Designing a nanobody against the DNA/RNA-binding protein Alba

Our target is the DNA/RNA-binding protein Alba: MSERRVIFVGKKPLHAYVRAVVKAMEDGDRELQLVARGATISRAVDVAEVCRRRNGHIAQGLPETVNIQHLTCESEEVDGENGARTVSVIRIDLEGVGDVPTAQED

The starting nanobody, numbered sequentially along its chain: QVQLQESGGGLVQAGGSLRLSCAASGSLDNILLAGWYRQAPGKQRELVAVIVKGMTFYADSVKGRFTISRDNAKNTVYLQMDSLRPEDTAVYYCNAILKSNLSVAYWGQGTQVTVSS

The two are predicted to dock like this:
């Protein structure tokens, strides 16, 4: 089982996470996982769709093809202000295949 | 308290079709995310399909043969299974996350699908 780079999707603007995916894949991390909890699950799905569709200028920096390899959404126990609590967590495994726009130099 | 109830499982010959249903009871809110998982004897539970915000995702083993869909008016999620194979034999479970309670993923009890050759 290979280690995947994890990107936690929080409350920043959508494009910040798309840029983080682009940077990770430019750095050679072609298999990575988006992780989001509760209210940010919707944003993580949006990030994955932008990357898969290569939608918008930032996403054009991705490899030729971005696939969703696996997706789960389950409850997990996390530490909270008043002890452990249950939260819904989505995990989206992304894979970049092919050359990045500047990949011949790297 | 929300309960999920699967239905539509059964015995079918290879090449046949089944439609699974997953109805949520006790909740009037929209489903944020719904999915179907399956577990064959002696194997780990695996994702089959997910629907969330109009995005659908399918495991490679079922892509092109299975279709997940939802009926928001009935608060029900469906899995249409076509071109069934013996390796699709498993207990199928639905799960859902509701907008009213993002901290809990609800699971059904499971429905058996058996595909004979």
């Amino acid at each position: 089982m290979s280690e995947r780079r994890v990107i936690f999707v929080g409350k920043k603007p959508l494009h910040a996470y798309v840029r983080a995916v682009v940077k990770a894949m430019e750095d050679g991390d072609r298999e990575l996982q988006l992780v989001a909890r509760g209210a940010t699950i919707s944003r993580a799905v949006d990030v994955a769709e932008v990357c898969r569709r290569r939608n918008g200028h930032i996403a054009q920096g991705l490899p030729e093809t971005v696939n969703i390899q696996h997706l789960t959404c389950e409850s997990e126990e996390v530490d909270g202000e008043n002890g452990a609590r249950t939260v819904s967590v989505i995990r989206i495994d992304l894979e970049g295949v092919g050359d990045v726009p500047t990949a011949q130099e790297d | 308290q929300v309960q999920l109830q699967e239905s539509g499982g059964g015995l079918v010959q290879a090449g046949g079709s089944l439609r699974l249903s997953c109805a949520a009871s006790g909740s009037l809110d929209n489903i944020l995310l719904a999915g179907w998982y399956r577990q064959a004897p002696g194997k780990q539970r695996e994702l089959v399909a997910v629907i969330v915000k109009g995005m659908t995702f399918y495991a490679d083993s079922v892509k092109g043969r299975f279709t997940i869909s939802r009926d928001n008016a009935k608060n029900t999620v469906y899995l249409q299974m076509d071109s069934l194979r013996p390796e699709d034999t498993a207990v199928y479970y639905c799960n859902a996350i509701l907008k009213s309670n993002l901290s809990v993923a609800y699971w059904g009890q499971g429905t058996q699908v058996t595909v004979s050759s």

Every structure here is predicted, and every effect comes from comparing computed interfaces, with nothing measured.

1. We begin with F57V/L102S. The nanobody's Phe57, in CDR2, lies along target strand residues Ile68 to Leu71, while Leu102, in CDR3, covers the target's Gly38 and Ala39. The calculation sees no real difference, so the starting design remains the current lead. Val57 loses Gln69 and Ser102 hydrogen-bonds to the Gly38 backbone, so new contacts may offset lost ones.

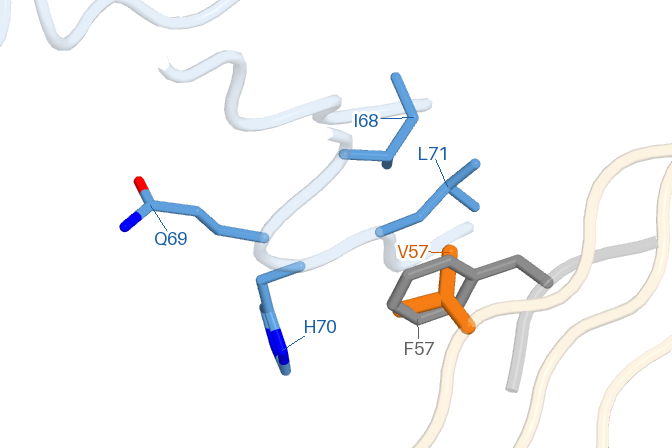
F57V beside target Ile68 to Leu71, with the old side chain gray, the new one orange and target residues blue. Here and below, any dashes link polar atoms that lie close in one sampled model; the description keeps to bonds found in a majority of the models.

2. Next comes L33I/L102K/S103T. Leu33, in CDR1, rests against the target's Cys73, Leu102 covers Gly38 and Ala39, and Ser103 grazes Thr86 to Ser88. This design scores below the lead. It has no reliable placement on Alba, leaving no contacts to explain why.

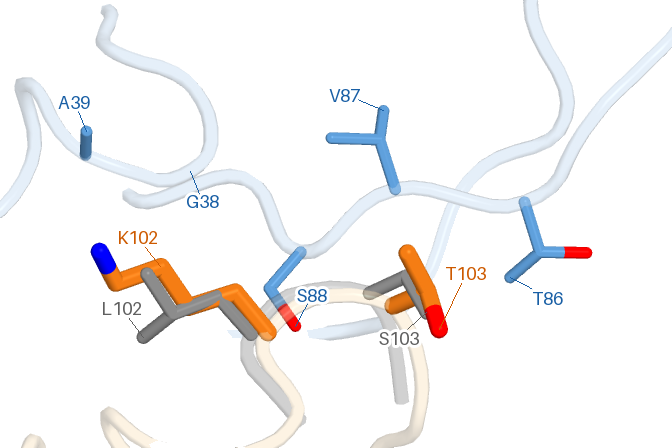
S103T and L102K, overlaid on the earlier pose, near target Gly38, Ala39 and Ser88.

3. L33F/L102W/A105S enlarges the same two leucines and replaces CDR3's Ala105, which touches target Glu74. Computed binding holds about level, and the lead stays. Phe33 keeps Cys73, Trp102 extends to Ser42, and Ser105 hydrogen-bonds to Ser75. There seems to be room for these rings, but no net benefit.

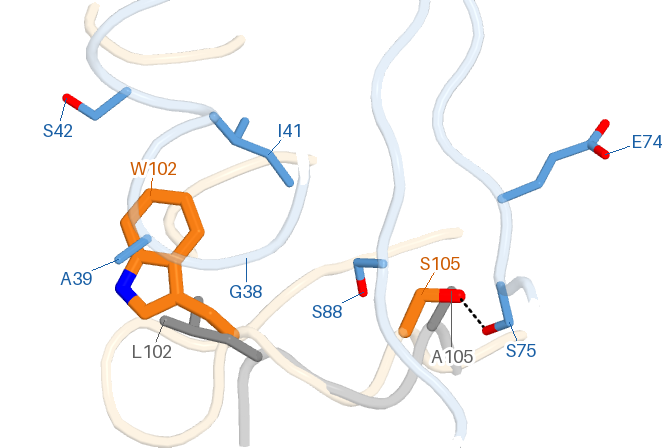
L102W and A105S with target Gly38, Ala39, Ser42, Glu74 and Ser75.

4. F57Y/S103Y adds a hydroxyl to the ring along target Ile68 to Leu71 and puts tyrosine where serine skims Thr86 to Ser88. The calculation neither favors nor disfavors it, so we keep the lead. Tyr57 holds only His70 and Leu71 while Tyr103 meets Val87, perhaps an even trade.

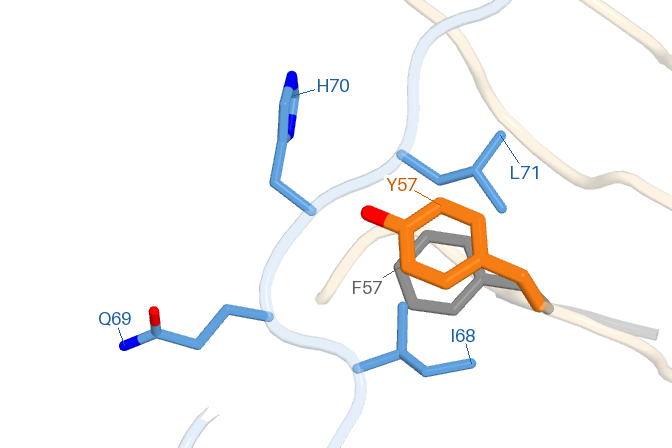
F57Y alongside target Ile68, Gln69, His70 and Leu71.

5. K53R/F57L/S103K changes Phe57 and Ser103 again, along with CDR2's Lys53, which hydrogen-bonds to target Ser42 and forms a salt bridge with Asp46. Computed binding goes down. The model cannot settle on a binding mode, and we cannot tell which mutation is responsible.

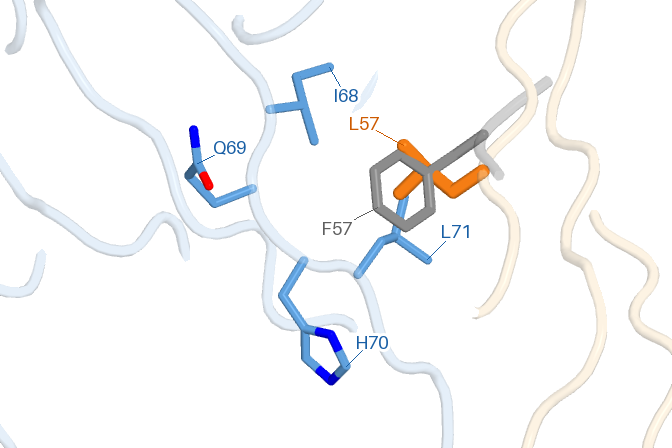
F57L with the target strand from Ile68 to Leu71.

6. Now take L32F/K53R/S103D. CDR1's Leu32 has no steady partner, Lys53 engages target Ser42 and Asp46, and Ser103 hardly reaches Alba. The calculation strongly favors this design, and it becomes the current lead. Phe32 lies against Ser42 and Val45 on the target helix. Arg53 keeps lysine's partners, leans on Val45 and adds a salt bridge to Glu49, while Asp103 touches Gly38 and pairs backbones with Ser88. A ring covering the helix and a guanidinium spanning its acidic residues are plausible reasons, though none of the mutations is isolated.

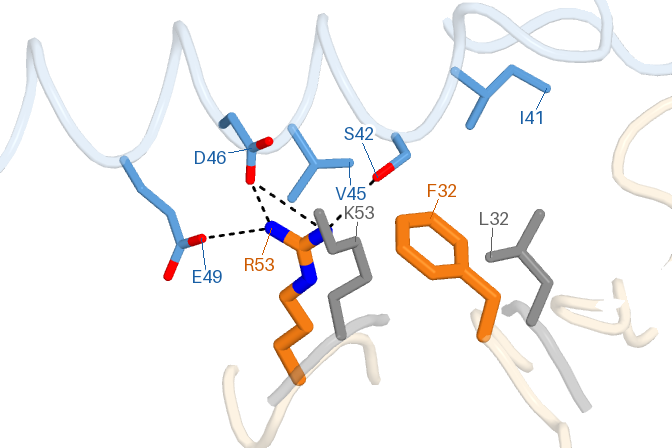
K53R and L32F against target Ser42, Val45, Asp46 and Glu49.

7. From this lead we try V50G/R53E/D103L. CDR2's Val50 contacts target Leu71, Arg53 pairs with Asp46 and Glu49, and Asp103 sits by Gly38 and Ser88. The design is expected to be a much weaker binder, and its position is uncertain. Glutamate would probably repel the acidic helix, and glycine would give up a hydrophobic contact.

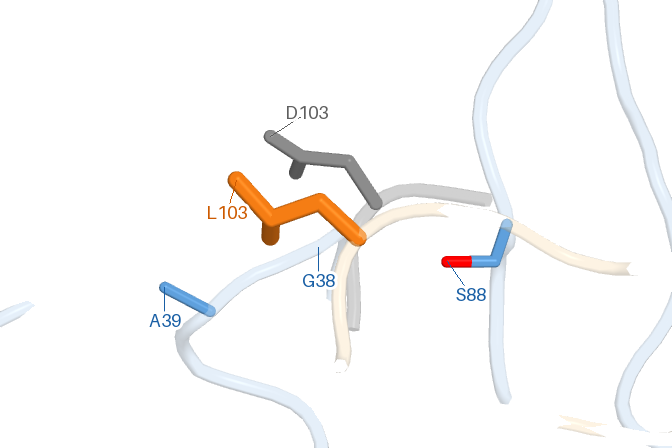
D103L, superimposed on the earlier pose, near target Gly38, Ala39 and Ser88.

8. F32L/L102F swaps two side chains on the target helix, where Phe32 meets Ser42 and Val45, and Leu102 now meets Ala39 and Ser42. It scores far below the lead, without a dependable pose. Losing the ring at 32 may matter, but the starting design docks with leucine there, so Phe102 could contribute.

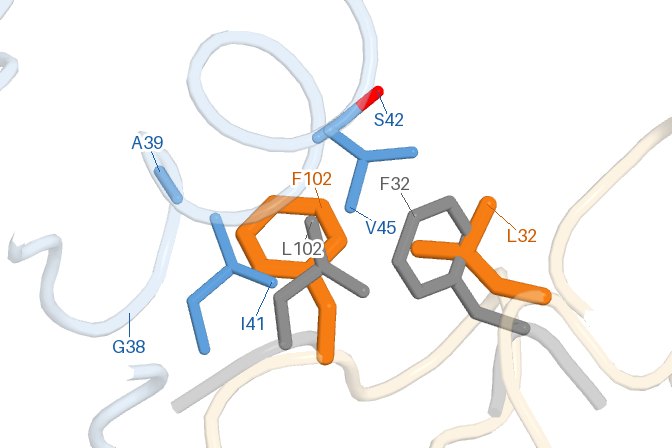
L102F and F32L near target Gly38, Ala39, Ser42 and Val45.

9. F32R/N95Q puts a charge in place of the ring on target Ser42 and Val45, and lengthens CDR3's Asn95, which hydrogen-bonds to the Cys73 backbone. Computed binding drops sharply, and no clear complex emerges. Arginine may suit the valine poorly, or glutamine may overshoot that backbone.

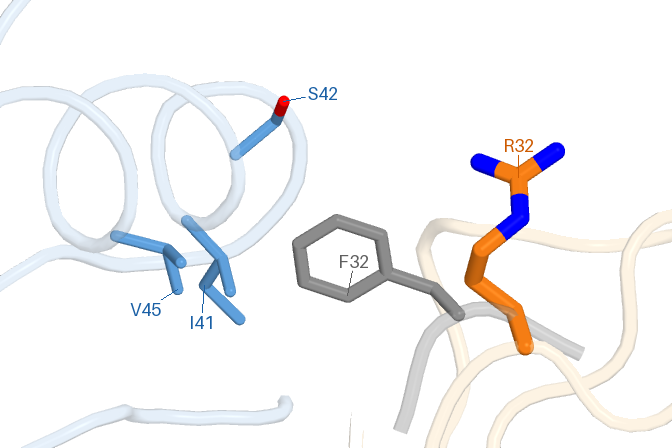
F32R, overlaid on the earlier pose, with target Ile41, Ser42 and Val45.

10. In F32K/L102T/V104A, we replace the two helix contacts Phe32 and Leu102, plus Val104, which only brushes target Ser88. The calculation strongly disfavors the result and cannot place it reliably. All three mutations reduce hydrophobic surface, which may be the cost.

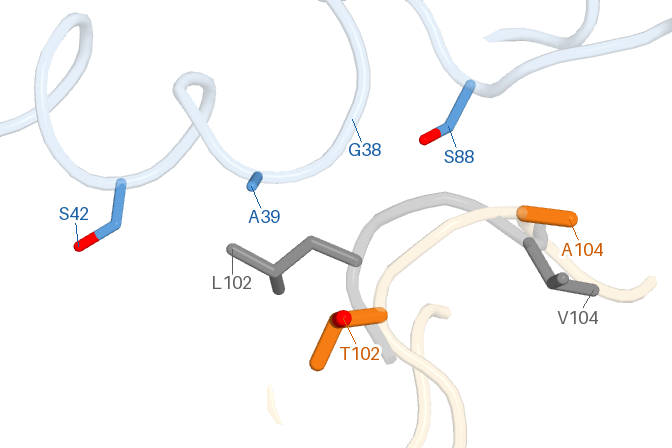
L102T and V104A, set on the earlier pose, near target Ala39, Ser42 and Ser88.

11. L33K/V50A/D103Y alters Leu33 on target Cys73, Val50 on Leu71, and Asp103 beside Gly38 and Ser88. We get a far lower score than the lead's, with the docking unresolved. Tyr103 is tolerated in design 4, on a different background, so suspicion leans toward charging or shrinking the hydrophobic pair facing the strand.

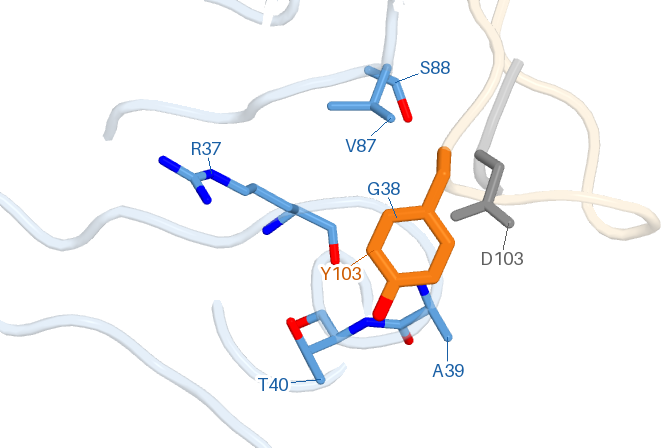
D103Y, overlaid on the earlier pose, near target Arg37 to Thr40, Val87 and Ser88.

12. F32A/I97Y/L102G trims both Phe32 and Leu102 from the target helix and enlarges CDR3's Ile97, which touches Cys73 and Ser88. A much weaker binder is expected, with no trustworthy pose. The helix probably loses cover, and tyrosine may crowd the strands.

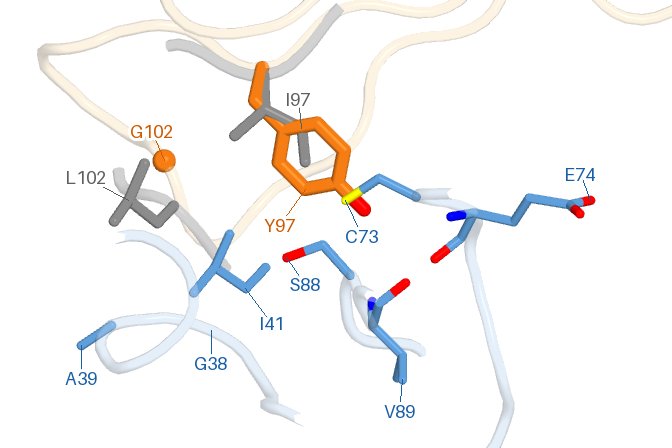
I97Y and L102G, superimposed on the earlier pose, with target Ala39, Ile41, Cys73 and Ser88.

13. With F32W/F57G/N95P, we change Phe32 on the helix, Phe57 on target Ile68 and Leu71, and Asn95 at the Cys73 backbone. Computed binding falls steeply, and the placement is doubtful. Glycine has no side chain to pack and proline cannot donate a hydrogen bond, so tryptophan need not be the cause.

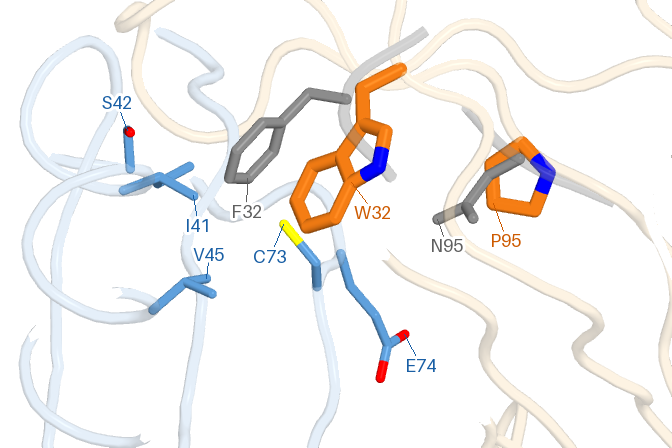
F32W and N95P, laid over the earlier pose, near target Ser42, Val45 and Cys73.

14. M55I/A105L changes CDR2's Met55, which touches target Glu49, and Ala105, now only skimming Ser75 and Ser88. This design scores above the lead and takes its place. Ile55 keeps Glu49 and reaches Ile68, while Leu105 spreads over Cys73, Glu74 and Ser88. The added packing on the strands seems to outweigh several losses: Phe32 leaves Val45, Arg53 drops its bond to Ser42, and Asp103 loses its backbone pairing.

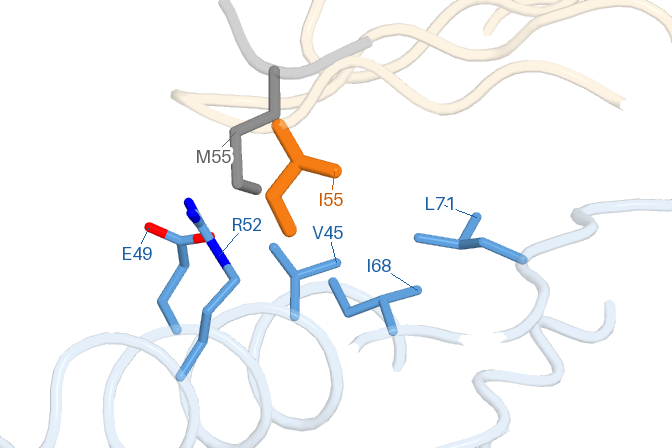
M55I among target Val45, Glu49, Arg52, Ile68 and Leu71.

15. Building on that, F32S/F57Y changes Phe32, against target Ser42, and Phe57, along Ile68 to Leu71. It is heavily disfavored by the calculation. Tyr57 hydrogen-bonds to the Gln69 backbone, but Ser32 finds no steady partner, and the nanobody's Arg45 loses its salt bridge to target Glu74. Since design 4 tolerates Tyr57, losing the ring at 32 is the likelier cause.

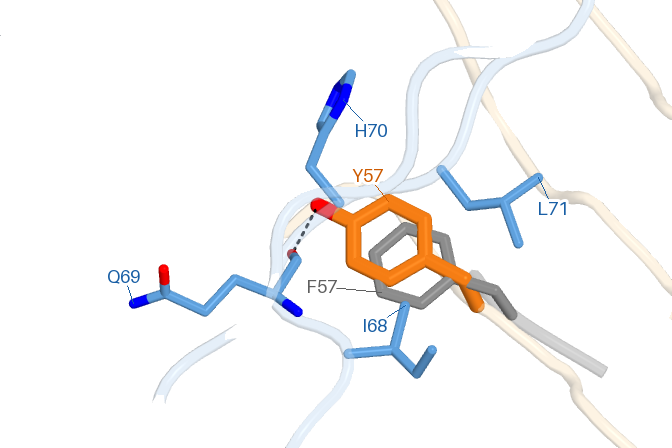
F57Y next to target Ile68, Gln69, His70 and Leu71.

16. R53Y/L102S replaces the arginine that touches target Val45 and pairs with Asp46, and a leucine now only loosely near Gly38, Ala39 and Ser42. The design is expected to be a weaker binder. Tyr53 keeps Val45 but offers Asp46 only a neutral hydrogen bond. Ser102 bonds to the Gly38 backbone, as in the unchanged outcome of design 1, so the missing charge is the likelier explanation.

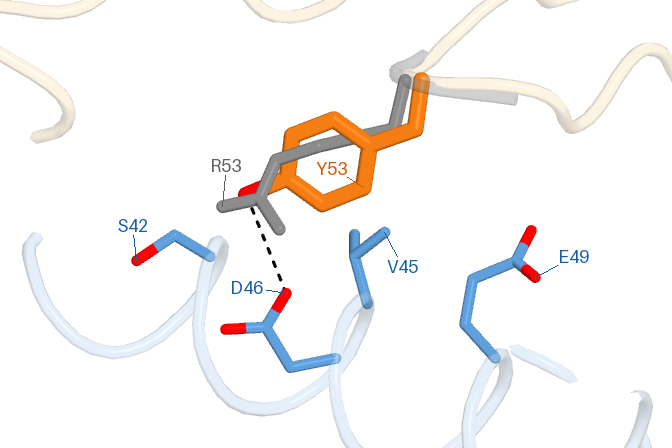
R53Y facing target Ser42, Val45, Asp46 and Glu49.

17. G54E/I97L gives a side chain to CDR2's Gly54, which grazes target Arg52, and reshapes Ile97, now against Ile41. Computed binding goes up, and this becomes the current lead. Leu97 touches both Ile41 and Cys73, apparently fitting better between helix and strand, while Leu102 gains Ser42 and Leu105 gains Ser75. Glu54 only brushes the target's Glu49, Arg52 and Arg53, so the contacts cannot establish any electrostatic benefit.

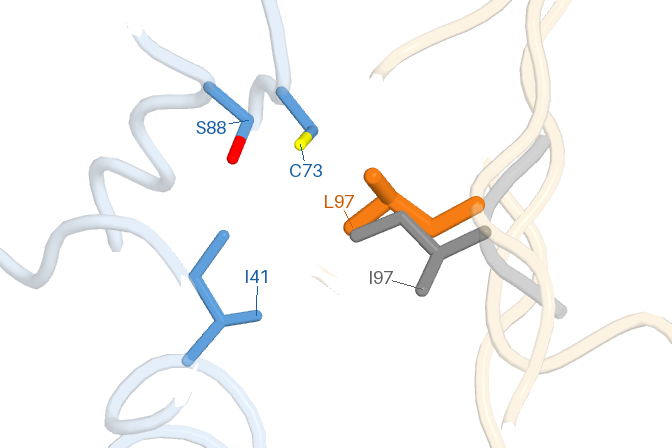
I97L with target Ile41, Cys73 and Ser88.

18. F57T/D103N shrinks the ring along target Ile68 to Leu71 and neutralizes Asp103, now only lightly touching Gly38, Ala39 and Ser88. It scores about level with the lead, which we keep. Thr57 retains just Leu71 and Asn103 rests on Gly38, suggesting that neither the ring nor the charge is essential.

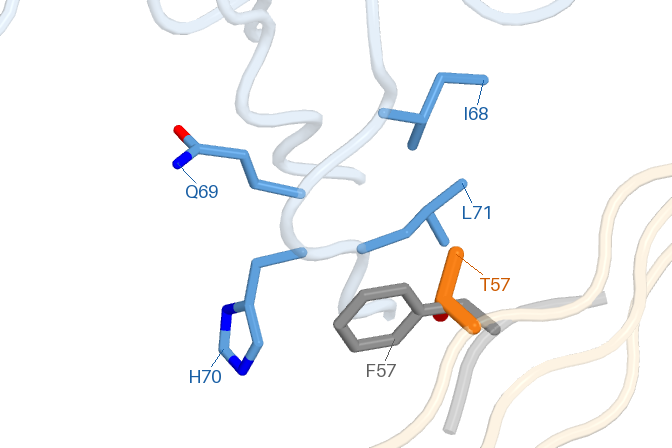
F57T beside target Ile68, Gln69, His70 and Leu71.

The best overall is design 17, which carries L32F/K53R/G54E/M55I/I97L/S103D/A105L and scores far above the start, with a confidently predicted interface.

Its sequence is: QVQLQESGGGLVQAGGSLRLSCAASGSLDNIFLAGWYRQAPGKQRELVAVIVREITFYADSVKGRFTISRDNAKNTVYLQMDSLRPEDTAVYYCNALLKSNLDVLYWGQGTQVTVSS

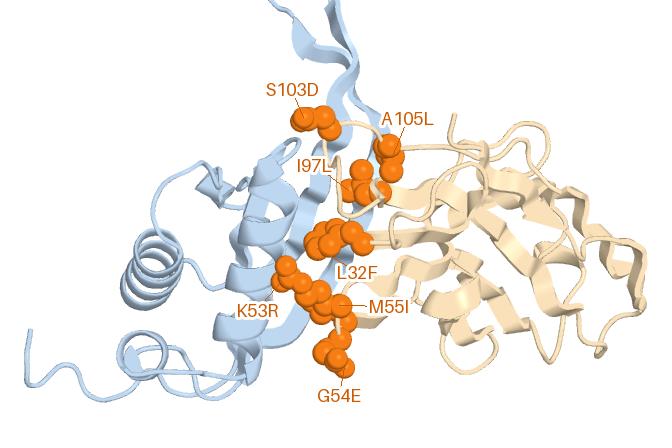
The final complex, with Alba pale blue, the nanobody pale orange and side chains that differ from the start as orange spheres.

So what does Alba want from a binder? On its helix, the predictions favor phenylalanine at nanobody position 32, over target Ser42 and Val45, and a positive side chain at 53, facing Asp46. Every design that replaces Phe32 scores far lower, although each carries other mutations too.

Between the helix and the strands, the predictions favor aliphatic side chains: Ile55 reaching target Ile68, Leu97 spanning Ile41 and Cys73, and Leu105 along Cys73 to Ser75. The nanobody's Leu33, Val50 and Val52 add hydrophobic cover. Its Asn95 and Tyr37 hydrogen-bond to the target's Cys73 backbone, and its Arg45 and Trp107 engage Glu74, though Tyr37, Arg45, Val52 and Trp107 are never varied.

Positions 57, 102 and 103 look more forgiving, in some combinations. The predictions argue against removing or reversing the charge at 53, giving up the phenylalanine at 32, shrinking Val50, putting a charge at 33 or disturbing Asn95, with the caution that each of these is seen only alongside other mutations.